# Tuning a nanobody against the copper chaperone CopZ

Our target was CopZ, a small copper chaperone from Eubacteriales. The site was a face of β-strands bordered by helices, with small nonpolar side chains among charged ones.

Here was the target: MREHAAFIVEEMSCEHCINTIKEKVSRLNGVYEVLVDLEAKRVVVEYDAERLDAETIKDTIEDAGYKVR

And the starting nanobody: EVQLVESGGGVVQPGGSLRLSCAASGFTSIPDPMYWYRQAAGIERELIASISRGGLATYVDSVKGRFTISRDNSENTMYLQMNSLRAEDTGLYYCAAYEFGPGEYDVTKYWGQGTLVTVSS

Co-folded model of the target and the binder:
């Protein structure tokens, strides 16, 4: 079951930040696509809601060092 | 009602050019970002380009240098200029955009119906 979730990520200001977030989120089981909009400081994730939830994705972003609002 | 309508597809020879359009309507705010995907027969849709409200574009490696994404926010329309077309560029081309809601994590993805691009000699 594919769902989408959007996350506002504070202090995401550079290409390295984008690559780190994409890499760490993409390694979660159940992620299909990670799109990052640096100008809006927004991450959108398409995922399998039977294997993953939005809170786990949020925790993964925060564990990488970025605050999710 | 949110709609995305692609146009500009057609039949061209290898090395040729096409310009695709995606007209957006019904969004509560200007869509940000907007995306182009393509789908060849028998495979999943793949993201090929994105463009932010401010015009910041990204591309996958297979189209870099050949395709240019652009947008006109006053007409709420996105474009894809495709040059140096190859047979492997054949497929249905879709535009996509998100609408973000007020709830936690709230987002909806919208797709157009697709426009067919055929590159054949």
């Amino acid at each position: 079951m594919r769902e989408h979730a959007a996350f506002i990520v504070e202090e995401m200001s550079c290409e390295h930040c984008i690559n780190t977030i994409k890499e760490k989120v993409s390694r979660l089981n159940g992620v299909y696509e990670v799109l990052v909009d640096l100008e809006a400081k927004r991450v959108v994730v398409e995922y399998d809601a039977e294997r993953l939830d939005a809170e786990t994705i949020k925790d993964t972003i925060e564990d990488a060092g970025y605050k999710v609002r | 009602e949110v709609q995305l309508v692609e146009s500009g597809g057609g039949v061209v020879q290898p090395g040729g050019s096409l310009r695709l359009s995606c007209a957006a309507s019904g969004f509560t705010s200007i869509p940000d970002p907007m995306y182009w995907y393509r789908q060849a027969a028998g495979i999943e849709r793949e993201l090929i380009a994105s463009i932010s409200r401010g015009g910041l574009a990204t591309y996958v490696d297979s189209v870099k240098g050949r395709f240019t994404i652009s947008r006109d926010n006053s007409e709420n329309t996105m474009y894809l200029q495709m040059n140096s077309l190859r047979a492997e560029d054949t497929g249905l081309y879709y535009c996509a955009a998100y609408e973000f809601g007020p709830g936690e994590y709230d987002v909806t993805k919208y797709w157009g119906q697709g426009t067919l691009v055929t590159v054949s000699s």

Every structure and effect on binding here was computed, not measured. Numbering ran sequentially along each chain, not by an antibody scheme. Each mutant was built on the best nanobody so far, the incumbent.

## 1. D32S

We began in CDR1, where D32 sat near another acid, the target's D37. In the prediction, D32S seemed to help binding. Serine only grazed D37, so the benefit probably came from removing repulsion. This mutant became the incumbent.

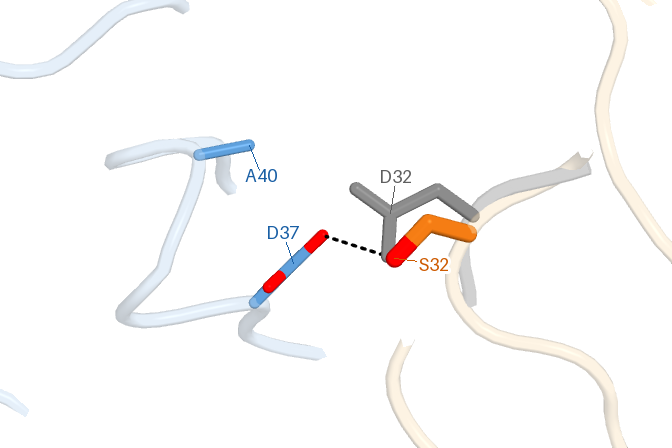
D32S beside target D37 and A40, with the old side chain gray, the new one orange and target residues blue. These views use one predicted model apiece and draw its polar contacts as dashes; the description keeps to bonds found in a majority of the models.

## 2. K109L

In CDR3, K109 lay against the target's H4 and formed a salt bridge with its E33. All told, K109L was predicted to bind more weakly. Leucine kept the histidine contact but had no charge to offer E33, which likely explained the loss.

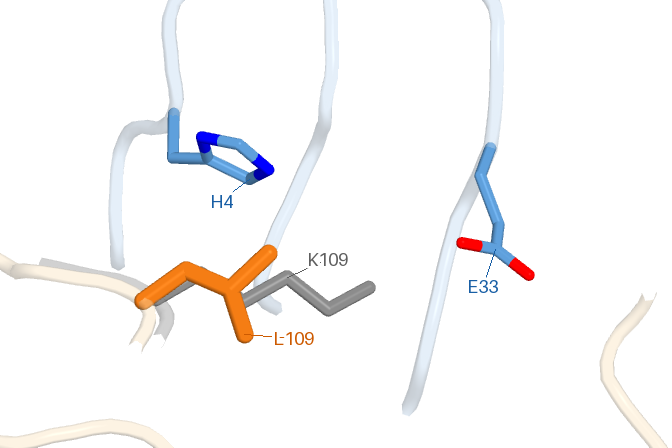
K109L with target H4 and E33.

## 3. F100K

The ring of F100, also in CDR3, rested on the target's A6, R42 and V44. With F100K, the modelled nanobody bound far more loosely. Lysine found no lasting partner, and binder Y105 lost contacts, although backbone hydrogen bonds appeared elsewhere. A positive charge presumably suited neither the nonpolar patch nor its arginine.

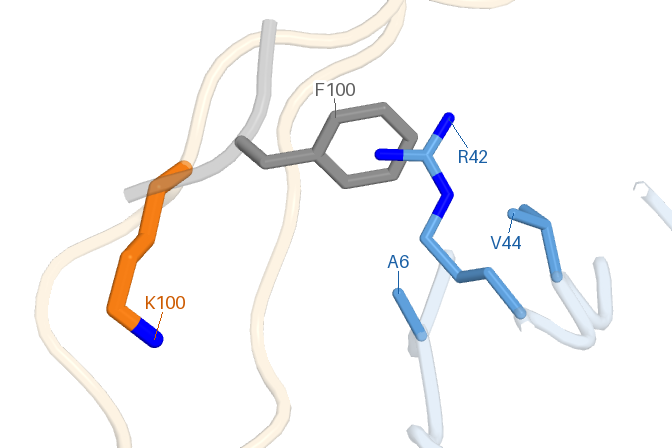
F100K with target A6, R42 and V44.

## 4. K109D

K109D reversed the charge facing the target's H4 and E33. Predicted binding fell sharply. The nanobody could no longer be placed reliably, plausibly because attraction to E33 had turned into repulsion.

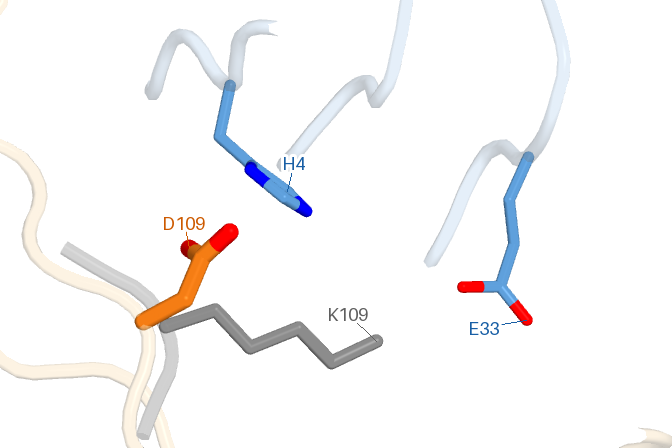
K109D laid onto the incumbent's pose, with target H4 and E33.

## 5. V107M

V107 in CDR3 nestled against the target's H4, A5 and A6. V107M seemed to hurt computed binding badly. No dependable arrangement emerged; perhaps the longer methionine did not fit so close to the strand.

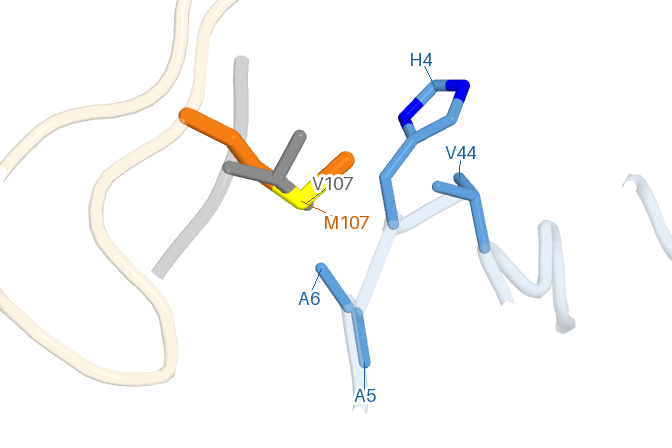
V107M with target H4, A5, A6 and V44.

## 6. F100L/Y105L

Here two CDR3 rings became leucines. F100 had covered the target's A6, R42 and V44. Y105 had touched its A5, F7, A54, E55 and K58, hydrogen-bonding to E55 and, backbone to backbone, to A6. Overall, the mutant was predicted to bind far more weakly. Its placement was uncertain. Lost aromatic surface was a plausible cause, but neither mutation could be blamed alone.

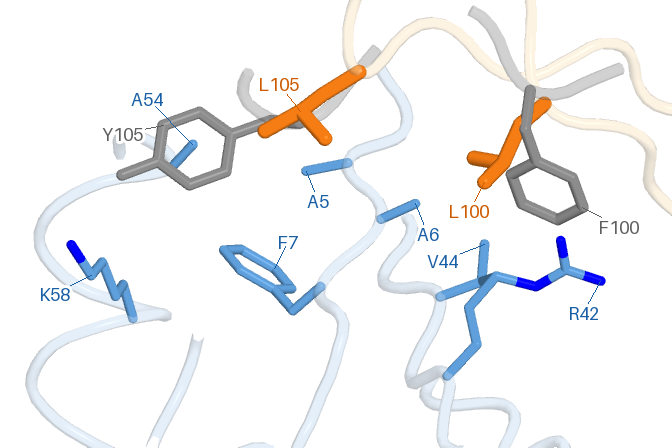
F100L/Y105L with target A5, A6, F7, R42, V44, A54 and K58.

## 7. Y35K/D106E

Y35 in CDR1 leaned on the target's L35, while D106 in CDR3 just brushed its A6. With Y35K/D106E, modelled binding was much looser. The complex had no trustworthy geometry. Putting a charge against leucine may have been costly, though the two mutations were never separated.

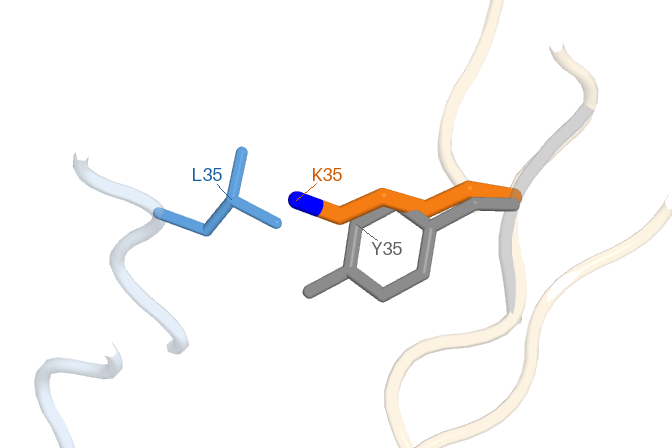
Y35K laid onto the incumbent's pose, with target L35.

## 8. E104D

E104D shortened a CDR3 acid lying near the target's E55. Predicted binding was essentially unchanged, and the incumbent stayed. Aspartate made no persistent contact, suggesting that this particular pairing of like charges had cost little.

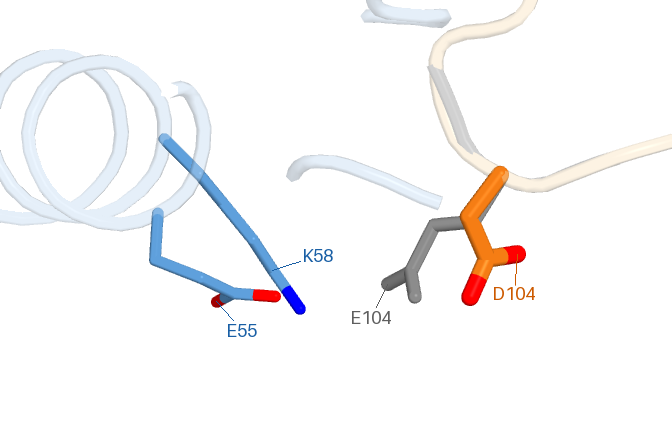
E104D with target E55 and K58.

## 9. K109N

Next, a neutral amide replaced the lysine beside the target's H4 and E33. K109N appeared to hurt predicted binding severely. Asparagine touched H4, and both it and binder Y98 hydrogen-bonded there, but the salt bridge vanished, as did binder Y37's packing against E33. Those new bonds apparently could not replace a long, positive side chain.

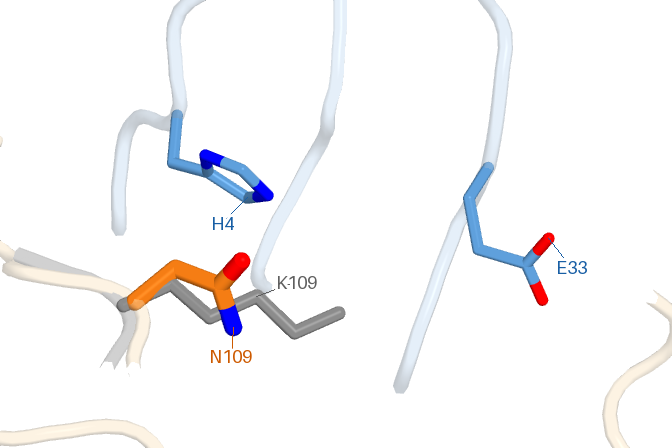
K109N with target H4 and E33.

## 10. S32H/Y98S

S32 had skimmed the target's D37, whereas Y98 in CDR3 spanned its H4, L35 and V44. Taken together, S32H/Y98S was expected to bind far more weakly. No clear binding mode remained. Removing the ring may have left a gap, but the histidine could also have contributed.

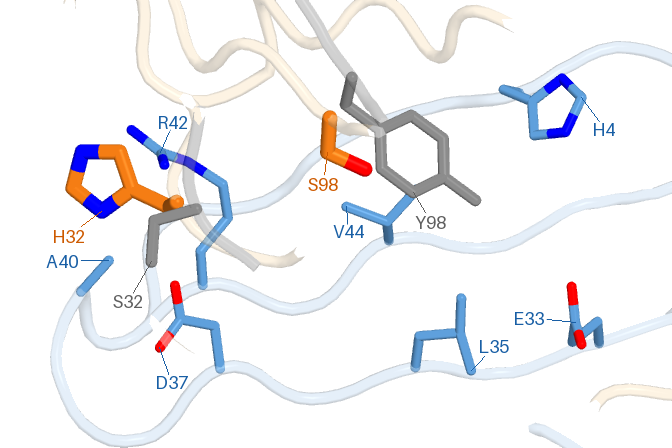
S32H/Y98S laid onto the incumbent's pose, with target residues including H4, L35, D37 and V44.

## 11. F100E

This time an acid replaced the ring over the target's A6, R42 and V44. F100E bound more loosely in the prediction. Glutamate scarcely reached R42, and binder E44 lost its salt bridge to target R2. The nearby arginine may have made an acid more tolerable than lysine, but neither reproduced the ring's packing.

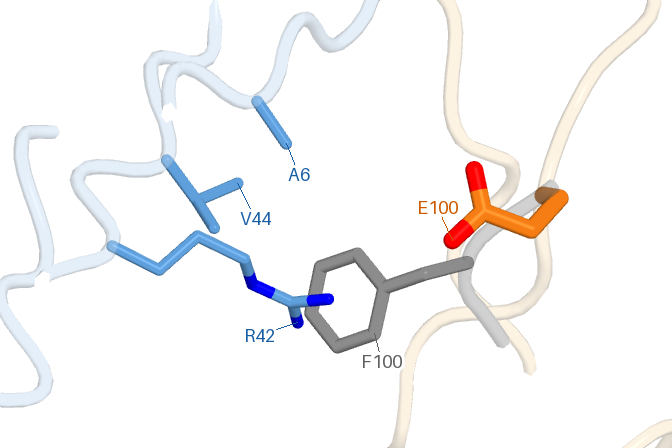
F100E with target A6, R42 and V44.

## 12. G101E

G101 in CDR3 had no regular contact with CopZ. After G101E, computed binding was reduced. Glutamate found no partner either, yet binder Y98 lost contact with target L35, and binder Y105 with target A5. Glycine may have allowed a loop shape that seated those rings.

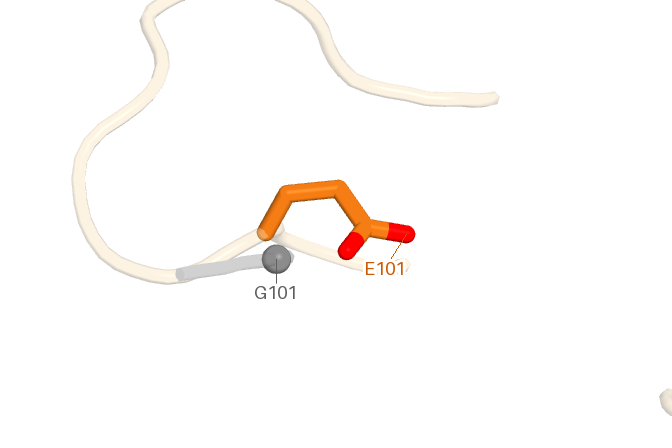
G101E, with no target residue near enough to draw.

## 13. D106W

D106W put a bulky ring where aspartate had lightly touched the target's A6. It seemed to hurt modelled binding. Tryptophan never settled against CopZ, while binder E44 lost target R2 and binder Y105 lost target K58. The cost was probably indirect.

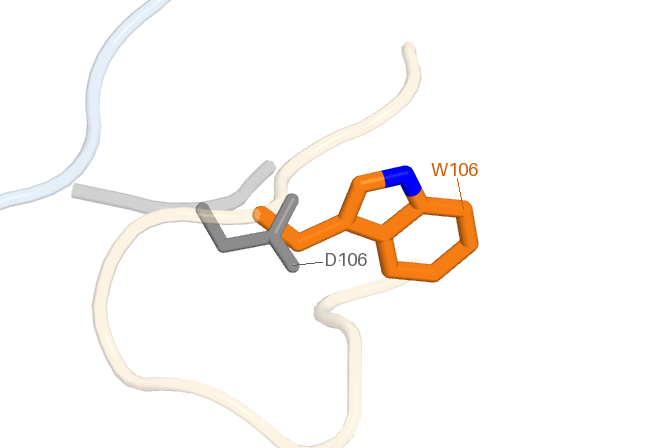
D106W, with no target residue near enough to draw.

## 14. G54Y/F100W

G54 in CDR2 hydrogen-bonded through its backbone to the target's E39, and F100 sat on target A6, R42 and V44. All told, G54Y/F100W was predicted to bind much more weakly. Its position on CopZ was unresolved. Added bulk at either site might have caused crowding.

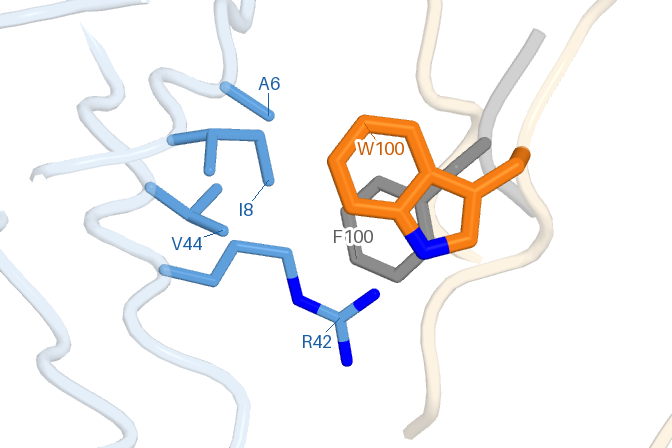
F100W with target A6, I8, R42 and V44.

## 15. Y105K

Y105K replaced the tyrosine that reached from the target's A5, A6 and F7 to its A54, E55 and K58. This nanobody was modelled as binding more tightly. Lysine formed a salt bridge with target E3. Meanwhile, binder E104 left target E55, took over the backbone bond to A6, touched F7 and paired with K58. Better charge matching probably offset the lost ring, and D32S/Y105K became the incumbent.

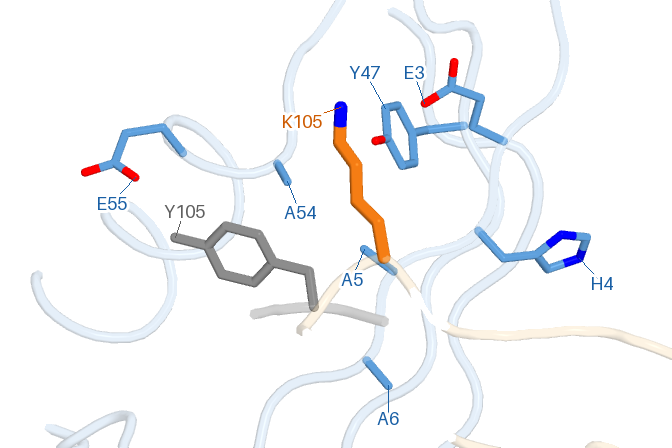
Y105K with target E3, H4, A5, A6, Y47, A54 and E55.

## 16. P33M/K105Y

P33 in CDR1 lay against the target's D37, and K105 paired with its E3. After P33M/K105Y, predicted binding improved, and this mutant took over. The restored tyrosine regained most of its earlier contacts. Methionine still touched D37, to which binder S32 now hydrogen-bonded. Binder R53 formed a salt bridge with target E39, replacing contacts from binder S52 and G54.

Notice that only P33M separated this design from the D32S incumbent, so methionine accounted for the gain over that design. Removing the rigid proline may have let CDR1 and CDR2 resettle.

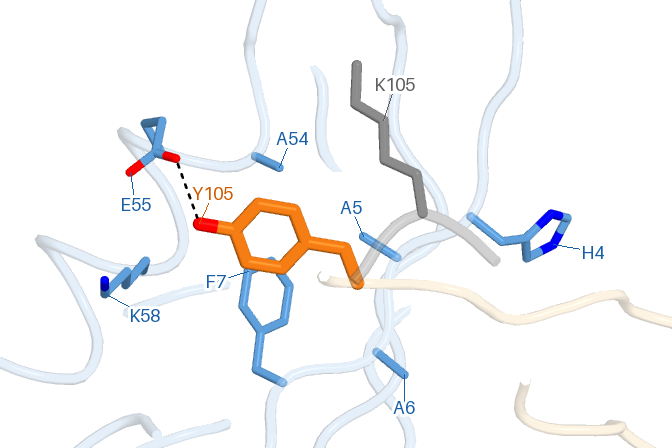
K105Y with target H4, A5, A6, F7, A54, E55 and K58.

## 17. S32H/M33K

S32 and M33 both engaged the target's D37, by a hydrogen bond and by packing, respectively. S32H/M33K seemed to hurt computed binding. Histidine touched target A40 instead, while lysine lay against D37 without a salt bridge and hydrogen-bonded to the backbone of target V36. Binder R53 lost target E39 as the earlier CDR2 bonds returned. That reversal may have been the cost, though neither mutation was tested alone.

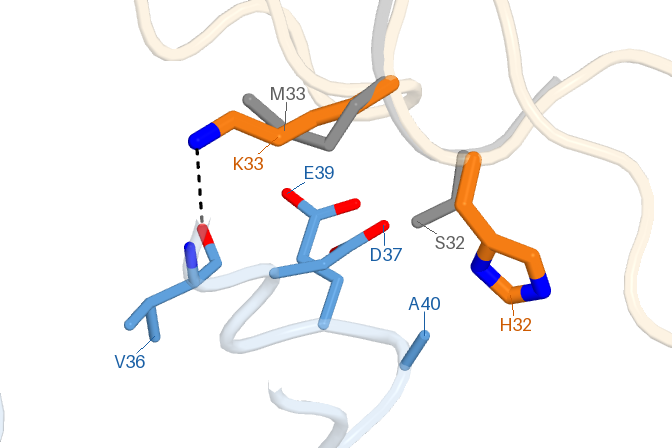
S32H/M33K with target V36, D37, E39 and A40.

## What CopZ asked of a binder

The best design was mutant 16, carrying D32S/P33M. It was predicted to bind far better than the start, with a confidently modelled interface.

Its sequence was: EVQLVESGGGVVQPGGSLRLSCAASGFTSIPSMMYWYRQAAGIERELIASISRGGLATYVDSVKGRFTISRDNSENTMYLQMNSLRAEDTGLYYCAAYEFGPGEYDVTKYWGQGTLVTVSS

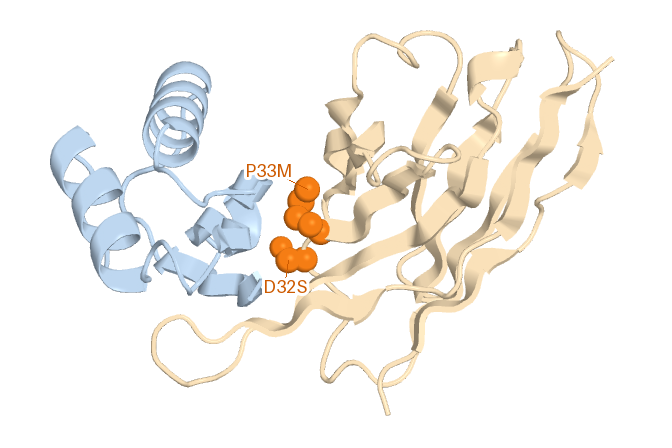
The final complex, with CopZ pale blue, the nanobody pale orange and the side chains changed by D32S/P33M as orange spheres.

The predictions favored nonpolar cover for the target's strands: binder Y35 and Y98 on target L35, binder F100 over target A6, R42 and V44, and a compact V107 along target H4 to A6. At binder position 105, tyrosine linked strand to helix, although lysine offered an alternative through different contacts.

Around that core, they favored complementary charges, with binder K109 facing target E33, binder R53 facing target E39 and binder E44 facing target R2. Beside target D37, they preferred a small, neutral hydrogen-bonding residue at 32 and methionine at 33.

They argued against an acid at binder position 32, either charge at 100, losing the lysine at 109, and the larger side chains tried at 101, 106 and 107.